The target was the MutT protein, with the sequence: MISIAGITRAARHSDGASSDFDLNPEVVLPGRRVLRDAAVLVGLMDAEEGPRILLTKRSSRLKHHPGQIAFPGGKTEEGETAESAALREASEEVGLSEASVLCHLPSHETVTGFTVTPILAEVPQFDPVPEAGEVAEVFSIPASHLLEPANYTIEARRWRGEWRRYYAVPYGPYYVWGATARILRGLAERVHEDRS

The starting antibody Fv, numbered sequentially along each of VH and VL, was: VH: QVQLQQSGAELARPGASVKLSCKASGYTSTDASGSWVKQRTGQGLEWIGENLTFFDEIYHNEKFRGKATLTADKSSSTAYVQLSSLTSEDSAVYFCARQEMDSPEIYWGQGTLVTVSA VL: DVLMTQTPLSLPVSLGDQASISCRSSQSLLSRNGNNLLEWYLQKPGQSPKLLIYKASNRLSGVPDRFSGSGSGTDFTLKISRVEAEDLGVYYCFQLDYTLSTFGGGTKLEIK

Predicted complex (target, then binder):
């Protein structure tokens, strides 16, 4: 059985940053990019059958990422740390008042020009309060599912005249893909390697 | 077979906004991606931008930044472009296009005429 | 920005002639995987554009084999080996830069 302690231990093994282009090494964006900072909360909630990972489903009425499964998170404000940003966004989006930060996960670079710092944290039981108009659903998925590399598939879609590949990990009605899936898969690989 | 049906002609006054739609039918995927192209009478094609809805990424020709806003509704497989602060320079036919998921095919709408007059 | 220059602007022909249209980009369209991200379109009067050639040289299914695309990097050519009446219209080259796309100015193929 996967434990929060075991996940945390695996996460502390340093690994390289990831990006939306990991499966598409042939992509070369023109010019230099100035990346903006964002942070997300990878919240581990203890439960009787093992830890679960906190996720949101974005409102279908949003301009950006309607209905997408994502960690709580958002842009870092001026002078704000990644940990502070992740906790602030989680408070706003899901009503989370407390979390115990465990470590940082390797950063992730998005096609849209962000460097995302995932913050691994232990989250106590709480009553979610989805942010009206922004979050349609607050839920969790077992870490035993999301941290198993065998549960991931590689899918592809047309992108700017080429094919763009990405990871996906389905769970019931939920389809987790893109940056969220890549971050989770990186952690899953660490957990899998730590056990061997 | 894929068909793209665009909304009807628009007549607008300077300073107004219009929102054009492009609805796909015959697709096997739940996608609302769309490219938009402008053509003034007697002139060439100008690429406005592309909304890649699956990836939630929007690419703009800088000429149209602030002028054209691309949105979509996945549930109805409809792409939109909103043209704001209209001037006579915005009078044109606006085409939508969408690339097929499993082939190099690109499908085009019939075009929507926008006329801006005082 | 990528500048796309087409020549000629107008190409008068007789039916049955060969036609050749040039497209030049201000920077290379060759991707790291060896694809030239350039397309050719035909727009007939009163119609929407139609894709003819993708990745510089690949004919779309249903496009007659009298159409051929060639070139790499910055210089591209569309050839029509035997012009038919249905081929008349305006031809556009179109580049896909991963973040931007640009049409050429167009070449009108018309009867002498």
């Amino acid at each position: 059985m996967i434990s929060i302690a075991g996940i945390t231990r695996a996460a502390r093994h340093s690994d390289g940053a990831s990006s939306d282009f990991d499966l598409n090494p042939e992509v070369v964006l023109p010019g230099r990019r100035v990346l903006r900072d964002a942070a997300v909360l990878v919240g581990l909630m203890d439960a009787e059958e093992g830890p679960r990972i906190l996720l949101t489903k974005r409102s279908s009425r949003l301009k950006h990422h309607p209905g997408q499964i994502a960690f709580p998170g958002g842009k870092t404000e001026e002078g704000e740390t990644a940990e502070s940003a992740a906790l602030r966004e989680a408070s706003e989006e899901v009503g989370l008042s407390e979390a115990s930060v465990l470590c940082h996960l390797p950063s992730h670079e998005t096609v849209t020009g962000f460097t995302v710092t995932p913050i691994l944290a232990e989250v106590p039981q709480f009553d979610p309060v989805p942010e009206a108009g922004e979050v349609a659903e607050v839920f969790s998925i077992p870490a035993s599912h999301l941290l198993e590399p065998a549960n991931y598939t590689i899918e592809a879609r047309r992108w700017r005249g080429e094919w763009r590949r990405y990871y996906a990990v389905p769970y019931g009605p939920y389809y987790v893909w893109g940056a969220t899936a890549r971050i989770l898969r990186g952690l899953a690989e660490r957990v899998h390697e730590d056990r061997s | 077979q894929v068909q793209l049906q665009q909304s009807g002609a628009e007549l607008a006054r300077p300073g107004a906004s219009v929102k054009l739609s492009c609805k796909a039918s015959g697709y096997t995927s739940t996608d609302a991606s769309g490219s938009w192209v402008k053509q003034r009478t007697g002139q060439g094609l100008e690429w406005i931008g592309e909304n890649l809805t699956f990836f939630d990424e929007i690419y703009h020709n800088e000429k149209f930044r602030g002028k054209a806003t691309l949105t979509a509704d996945k549930s109805s497989s409809t792409a939109y472009v909103q043209l704001s602060s209209l001037t006579s320079e915005d009078s044109a036919v606006y085409f939508c296009a969408r690339q097929e998921m499993d082939s190099p095919e690109i499908y085009w709408g019939q075009g929507t005429l926008v006329t801006v007059s005082a | 920005d990528v500048l796309m220059t087409q020549t000629p602007l107008s190409l008068p022909v007789s039916l049955g002639d060969q036609a050749s249209i040039s497209c030049r980009s201000s920077q290379s369209l060759l991707s790291r995987n060896g694809n030239n991200l350039l397309e050719w379109y035909l727009q007939k009067p009163g119609q929407s554009p139609k894709l003819l050639i993708y990745k510089a040289s690949n004919r779309l299914s249903g496009v007659p084999d009298r159409f051929s695309g060639s070139g790499s990097g910055t210089d591209f050519t569309l050839k029509i080996s035997r012009v038919e009446a249905e081929d008349l219209g305006v031809y556009y080259c179109f580049q896909l830069d991963y973040t931007l796309s640009t049409f050429g100015g167009g070449t009108k193929l018309e009867i002498k």

Nothing was measured in the laboratory; all structures were computed, and each effect was judged from the predicted interface.

The first mutant combined VH p.Glu50Trp and VH p.Gln99Asp. In the parent, the best design to that point, VH Glu50 formed a salt bridge with target Arg160 and VH Gln99 lay against target Arg158. The modelled interface was plausibly less stable after these mutations. The tryptophan found no lasting partner and the aspartate only grazed Arg158, so leaving Arg160 without its countercharge was a likely cost.

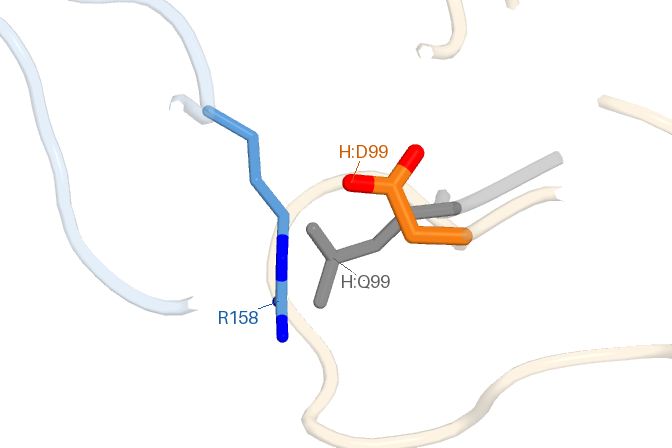
VH p.Gln99Asp beside target Arg158, with the old side chain in gray, the new in orange and target residues in blue. Here and below, any dashes link polar atoms that lie close in one sampled model; the description keeps to bonds found in a majority of the models.

VH p.Asp56Gln and VH p.Glu57Asp altered neighbors in CDR-H2. Asp56 had hydrogen-bonded to target His65, while Glu57 bonded to target Trp159 and paired with target Arg164. With both mutations in place, predicted binding was far weaker than for the parent. No reliable pose emerged, although a shorter acid at VH 57 might have struggled to reach Arg164.

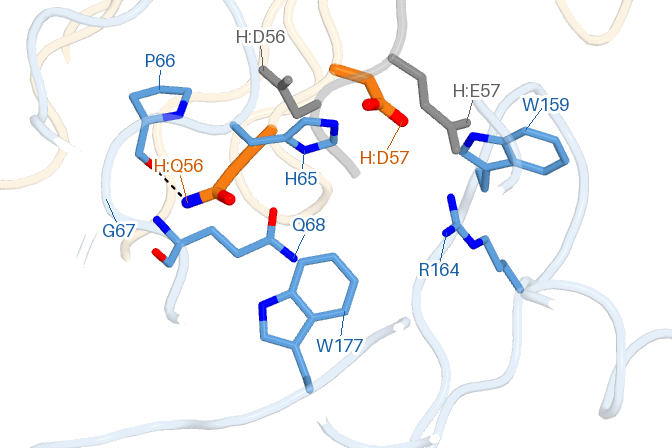
VH p.Asp56Gln and p.Glu57Asp near target His65, Trp159 and Arg164.

VH p.Asp56Gly removed the side chain lying against target His64 and His65, and VL p.Tyr98Trp enlarged a CDR-L3 ring that touched target Trp159 and Glu162. Once these were in the sequence, predicted affinity was higher, and the mutant became the parent. The glycine bonded to His65 through its backbone, while the tryptophan bonded to the target Val28 backbone and contacted Leu29, Pro30, Arg33, Val111 and Trp159. A closer backbone approach and broader nonpolar burial could both have contributed.

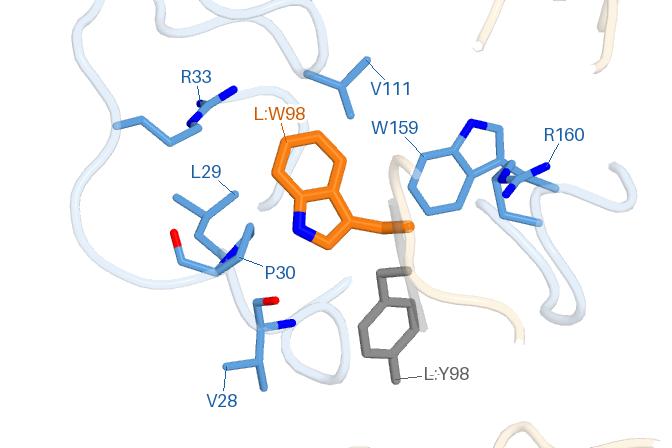
VL p.Tyr98Trp among target Val28, Leu29, Pro30, Arg33, Val111 and Trp159.

VH p.Tyr59Gly was paired with VL p.Ser101Thr. The tyrosine had bonded to target Trp159 and rested on target Arg160, to which the serine also bonded. After these mutations, the binder was predicted to hold the target far more loosely than the parent did. The complex could not be modelled confidently; a cavity at VH 59 or crowding by the threonine methyl might have disturbed the site around Arg160.

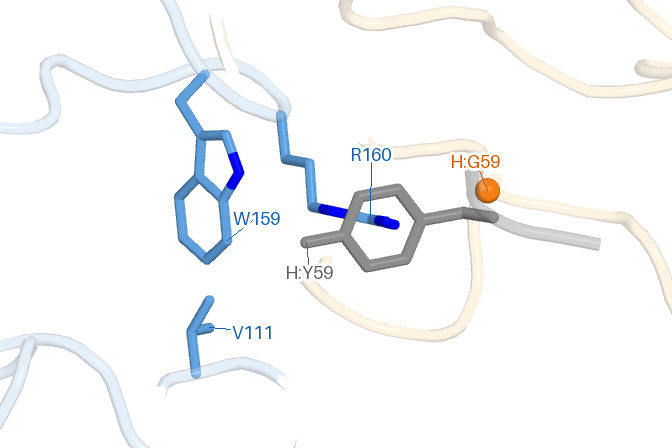
VH p.Tyr59Gly near target Val111, Trp159 and Arg160.

VH p.Phe54Trp and VH p.Ile58Arg replaced a ring set against target Arg157, Tyr166, Tyr175 and Trp177 and an aliphatic group touching target Lys63 and His64. Under these mutations, computed affinity moved downward. The tryptophan kept those packing partners but lost a backbone bond to target Gln68, and the arginine bonded to the Lys63 backbone. A positive charge beside that lysine, or the bulkier ring, may have been unfavorable.

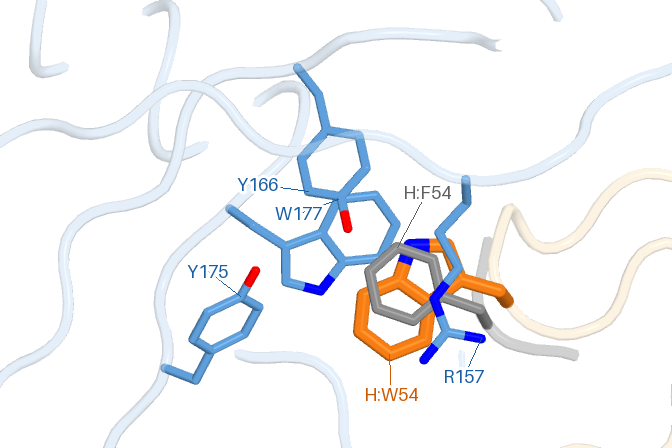
VH p.Phe54Trp against target Arg157, Tyr166, Tyr175 and Trp177.

VH p.Phe54Ile and VH p.Phe55Met exchanged adjacent rings that together covered target Arg157, Trp159, Arg164, Tyr166 and Trp177. The resulting interface was plausibly much less stable in the prediction, and its geometry was uncertain. Flat rings stack well on arginines and other aromatics, which probably made aliphatic side chains poor substitutes.

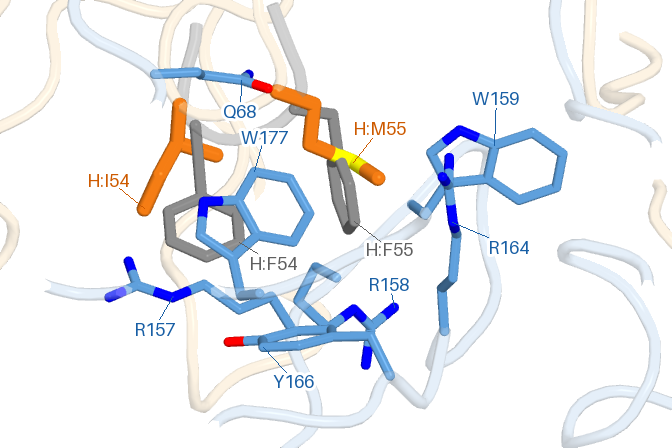
VH p.Phe54Ile and p.Phe55Met, laid onto the parent's pose, near target Arg157, Trp159, Tyr166 and Trp177.

VH p.Leu52Asn and VH p.Tyr59Val changed residues adjoining target Trp159 and Arg160. With them in place, predicted binding was stronger than for the parent, and both were carried forward. The asparagine added a hydrogen bond to the target Arg158 backbone, while the valine packed against Trp159 and Arg160. The tyrosine hydroxyl thus seemed dispensable where a nonpolar side chain remained.

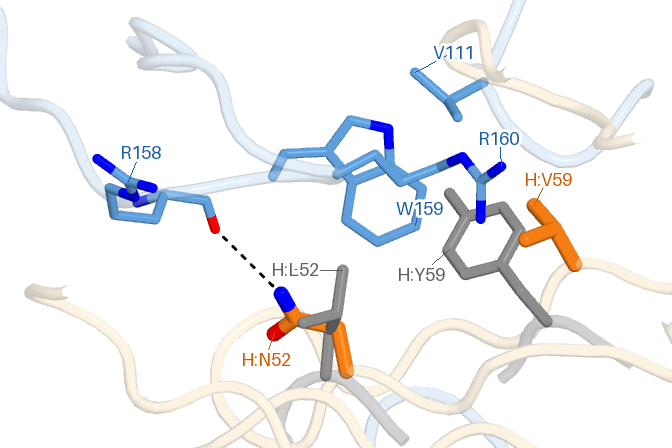
VH p.Leu52Asn and p.Tyr59Val beside target Arg158, Trp159 and Arg160.

VH p.Gly56Asp and VL p.Trp98Tyr restored starting residues. In this parent, the glycine bonded to the target His65 backbone and the tryptophan touched target Phe21, Asn24, Val27, Val111, Trp159 and Arg164. Once the reversions were made, expected affinity was much lower. The tyrosine reached only Val27 and Trp159, and although the aspartate bonded to target His64, VH Phe55 lost its backbone bonds to target His65 and Gln68. This supported the value of the earlier pair without separating its members.

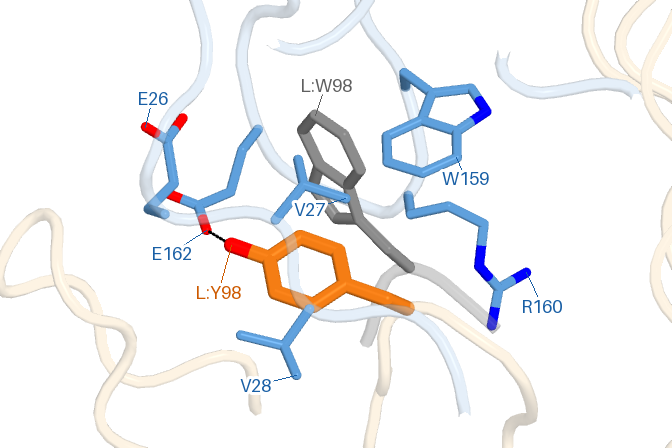
VL p.Trp98Tyr, with the parent laid onto the new pose, near target Val27 and Trp159.

VH p.Gly56Arg placed a long side chain at the same backbone contact, while VL p.Gln27Val replaced a residue touching target Pro30 and bonding to the Gly31 backbone. The mutant was predicted to grip the target more loosely than the parent. The valine kept only the Pro30 contact. The arginine bonded to target His65 and Pro66, but VH Phe55 again lost its backbone bonds, suggesting that a side chain at VH 56 displaced the loop.

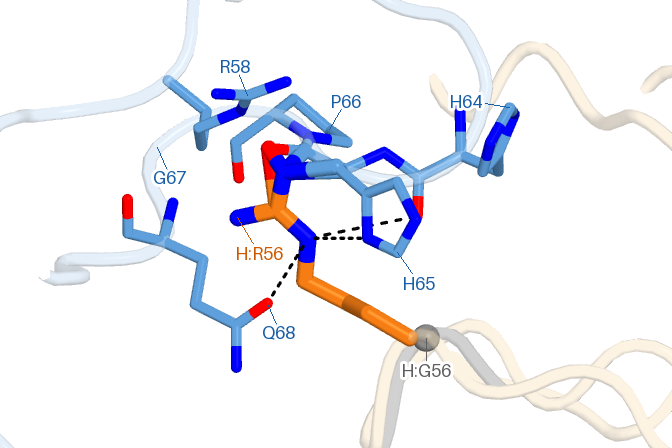
VH p.Gly56Arg near target His65, Pro66 and Gln68.

VH p.Phe54Trp, at the ring facing target Arg157, Tyr166 and Trp177, was next combined with VL p.Lys55Arg, where the lysine only brushed target Gly161 and Glu162. Under this pair, predicted affinity fell. The tryptophan retained only Arg157, and the new arginine made no persistent contact. Since both mutants carrying it had declined, tryptophan probably fitted VH 54 less well than phenylalanine.

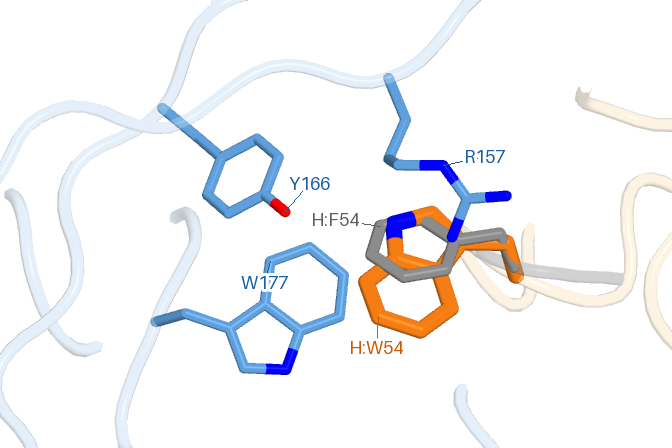
VH p.Phe54Trp beside target Arg157, Tyr166 and Trp177.

VH p.Asp102Tyr changed a CDR-H3 residue that scarcely reached target Trp163, and VL p.Thr99Leu one that touched target Leu29 and Arg33. The modelled interface was plausibly as stable as before, and the parent was retained. The tyrosine settled against Trp163 and the leucine added target Val111, but lost contacts with target Pro30 and Gly31 may have offset these gains.

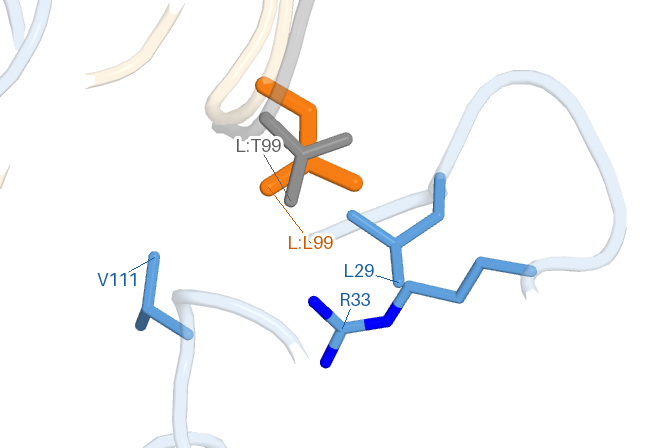
VL p.Thr99Leu among target Leu29, Arg33 and Val111.

VH p.Phe55Tyr added a hydroxyl to the ring enclosed by target Arg157, Trp159, Arg164, Tyr166 and Trp177, while VL p.Leu37Phe enlarged a side chain touching target Glu162. With these in place, computed binding was far weaker than for the parent. Both residues kept their partners, and the tyrosine even gained bonds to the Arg157 and Arg164 backbone. The contacts did not explain the decline, though burying a hydroxyl can be costly.

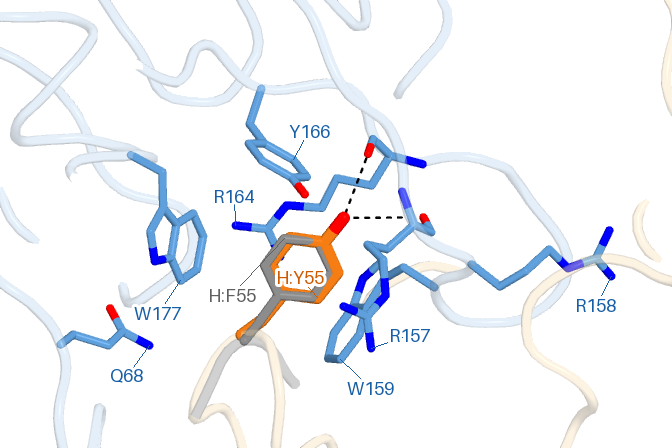
VH p.Phe55Tyr among target Arg157, Trp159, Arg164, Tyr166 and Trp177.

VL p.Asp97Leu and VL p.Leu100Thr altered CDR-L3 residues that each touched target Pro30 and bonded through their backbone to target Arg160. Once they were introduced, predicted affinity was higher, and this mutant became the parent. Both kept those contacts, and the leucine extended over target Val28 and Leu29. That nonpolar stretch probably suited leucine better than a charged aspartate, although the threonine's share was not isolated.

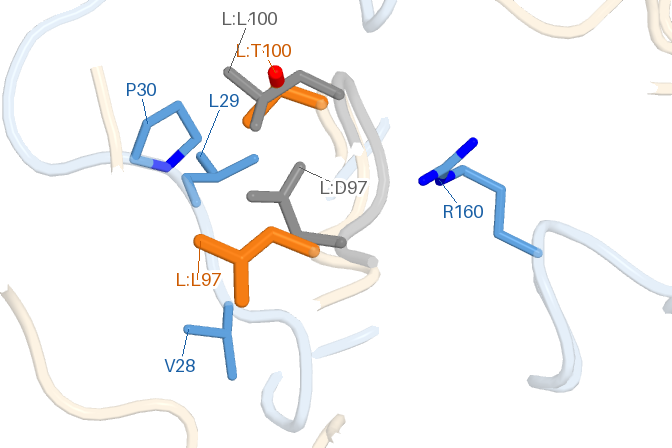
VL p.Asp97Leu and p.Leu100Thr beside target Val28, Leu29, Pro30 and Arg160.

VL p.Gln27Met removed an amide bonded to the backbone of target Leu29 and Gly31, and VL p.Leu96Ile reshaped a side chain against target Arg160. Afterwards, the binder was predicted to hold on about as tightly as the parent, which was kept. The isoleucine still met Arg160, and methionine packing on target Leu29 and Pro30 apparently made up for the lost hydrogen bonds.

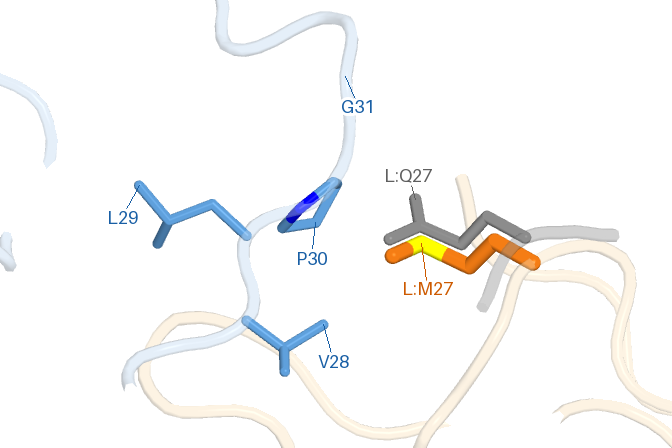
VL p.Gln27Met near target Leu29, Pro30 and Gly31.

VL p.Arg32Ser and VL p.Lys55Gly removed positive charges. The arginine had packed and bonded at target Pro25, and the lysine by now formed a salt bridge with target Glu162. Under these mutations, computed affinity dropped sharply. The serine contacted target Glu26 instead, the glycine had no stable partner, and VH Asn52 lost its bond to target Arg158. Poorer charge complementarity near the target's glutamates was a likely cause.

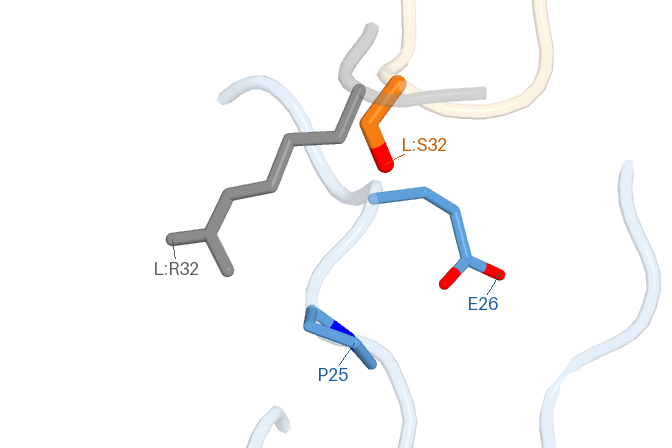
VL p.Arg32Ser beside target Pro25 and Glu26.

VL p.Ser28Val changed a residue at the fringe of target Val28, and VL p.Ser101Lys replaced the serine bonded to target Arg160. The predicted interface was plausibly far less stable, and no dependable pose was obtained. Lysine would have brought bulk and like charge to Arg160. Together with the threonine mutant, this suggested little room at VL 101, though neither substitution was made alone.

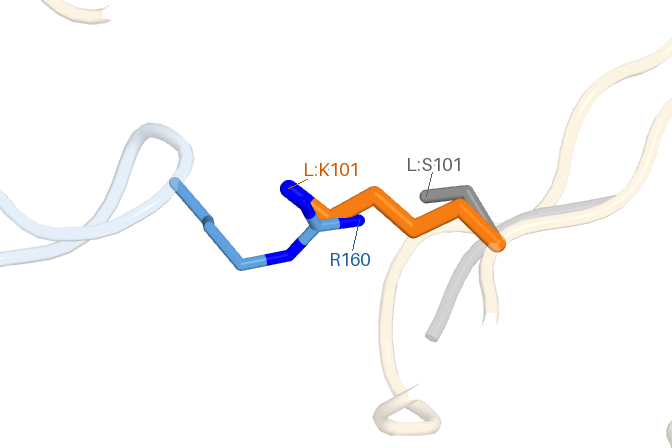
VL p.Ser101Lys, laid onto the parent's pose, beside target Arg160.

The best design carried VH p.Leu52Asn, p.Asp56Gly and p.Tyr59Val with VL p.Asp97Leu, p.Tyr98Trp and p.Leu100Thr. Its interface was confidently modelled, and it was predicted to bind far better than the starting Fv. Its sequence was: VH: QVQLQQSGAELARPGASVKLSCKASGYTSTDASGSWVKQRTGQGLEWIGENNTFFGEIVHNEKFRGKATLTADKSSSTAYVQLSSLTSEDSAVYFCARQEMDSPEIYWGQGTLVTVSA VL: DVLMTQTPLSLPVSLGDQASISCRSSQSLLSRNGNNLLEWYLQKPGQSPKLLIYKASNRLSGVPDRFSGSGSGTDFTLKISRVEAEDLGVYYCFQLLWTTSTFGGGTKLEIK

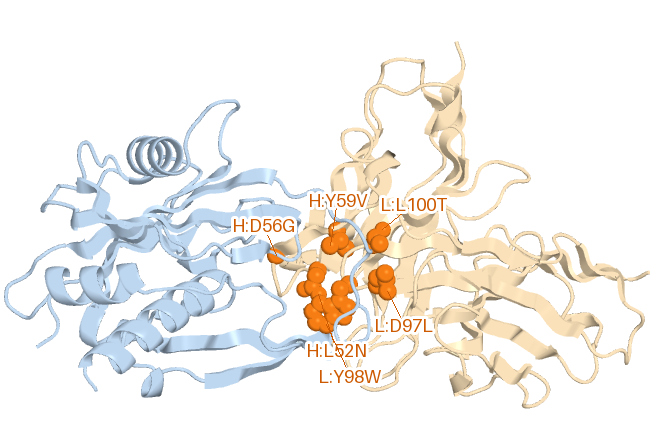
The final complex, with the target in pale blue, the binder in pale orange and side chains differing from the start as orange spheres.

Overall, the predictions favored a binder that enclosed the target segment from Arg157 to Arg164. Target Arg160 was best met by an acid at VH 50, a small hydroxyl at VL 101 and the CDR-L3 backbone, with a compact nonpolar residue at VH 59 and an amide at VH 52 reaching the Arg158 backbone. The target's arginine and aromatic face suited phenylalanines at VH 54 and 55 and glutamate at VH 57, while glycine at VH 56 allowed backbone pairing with target His65. Tryptophan at VL 98 and leucine at VL 97 covered the target loop from Phe21 to Pro30, and basic residues at VL 32 and 55 complemented nearby acidic groups.

The predictions disfavored removing those salt bridges, altering the paired phenylalanines, adding a side chain at VH 56, emptying VH 59 or enlarging VL 101, and extra contacts alone did not assure a gain. Because every mutant carried a pair of mutations, these preferences for individual positions remained inferences.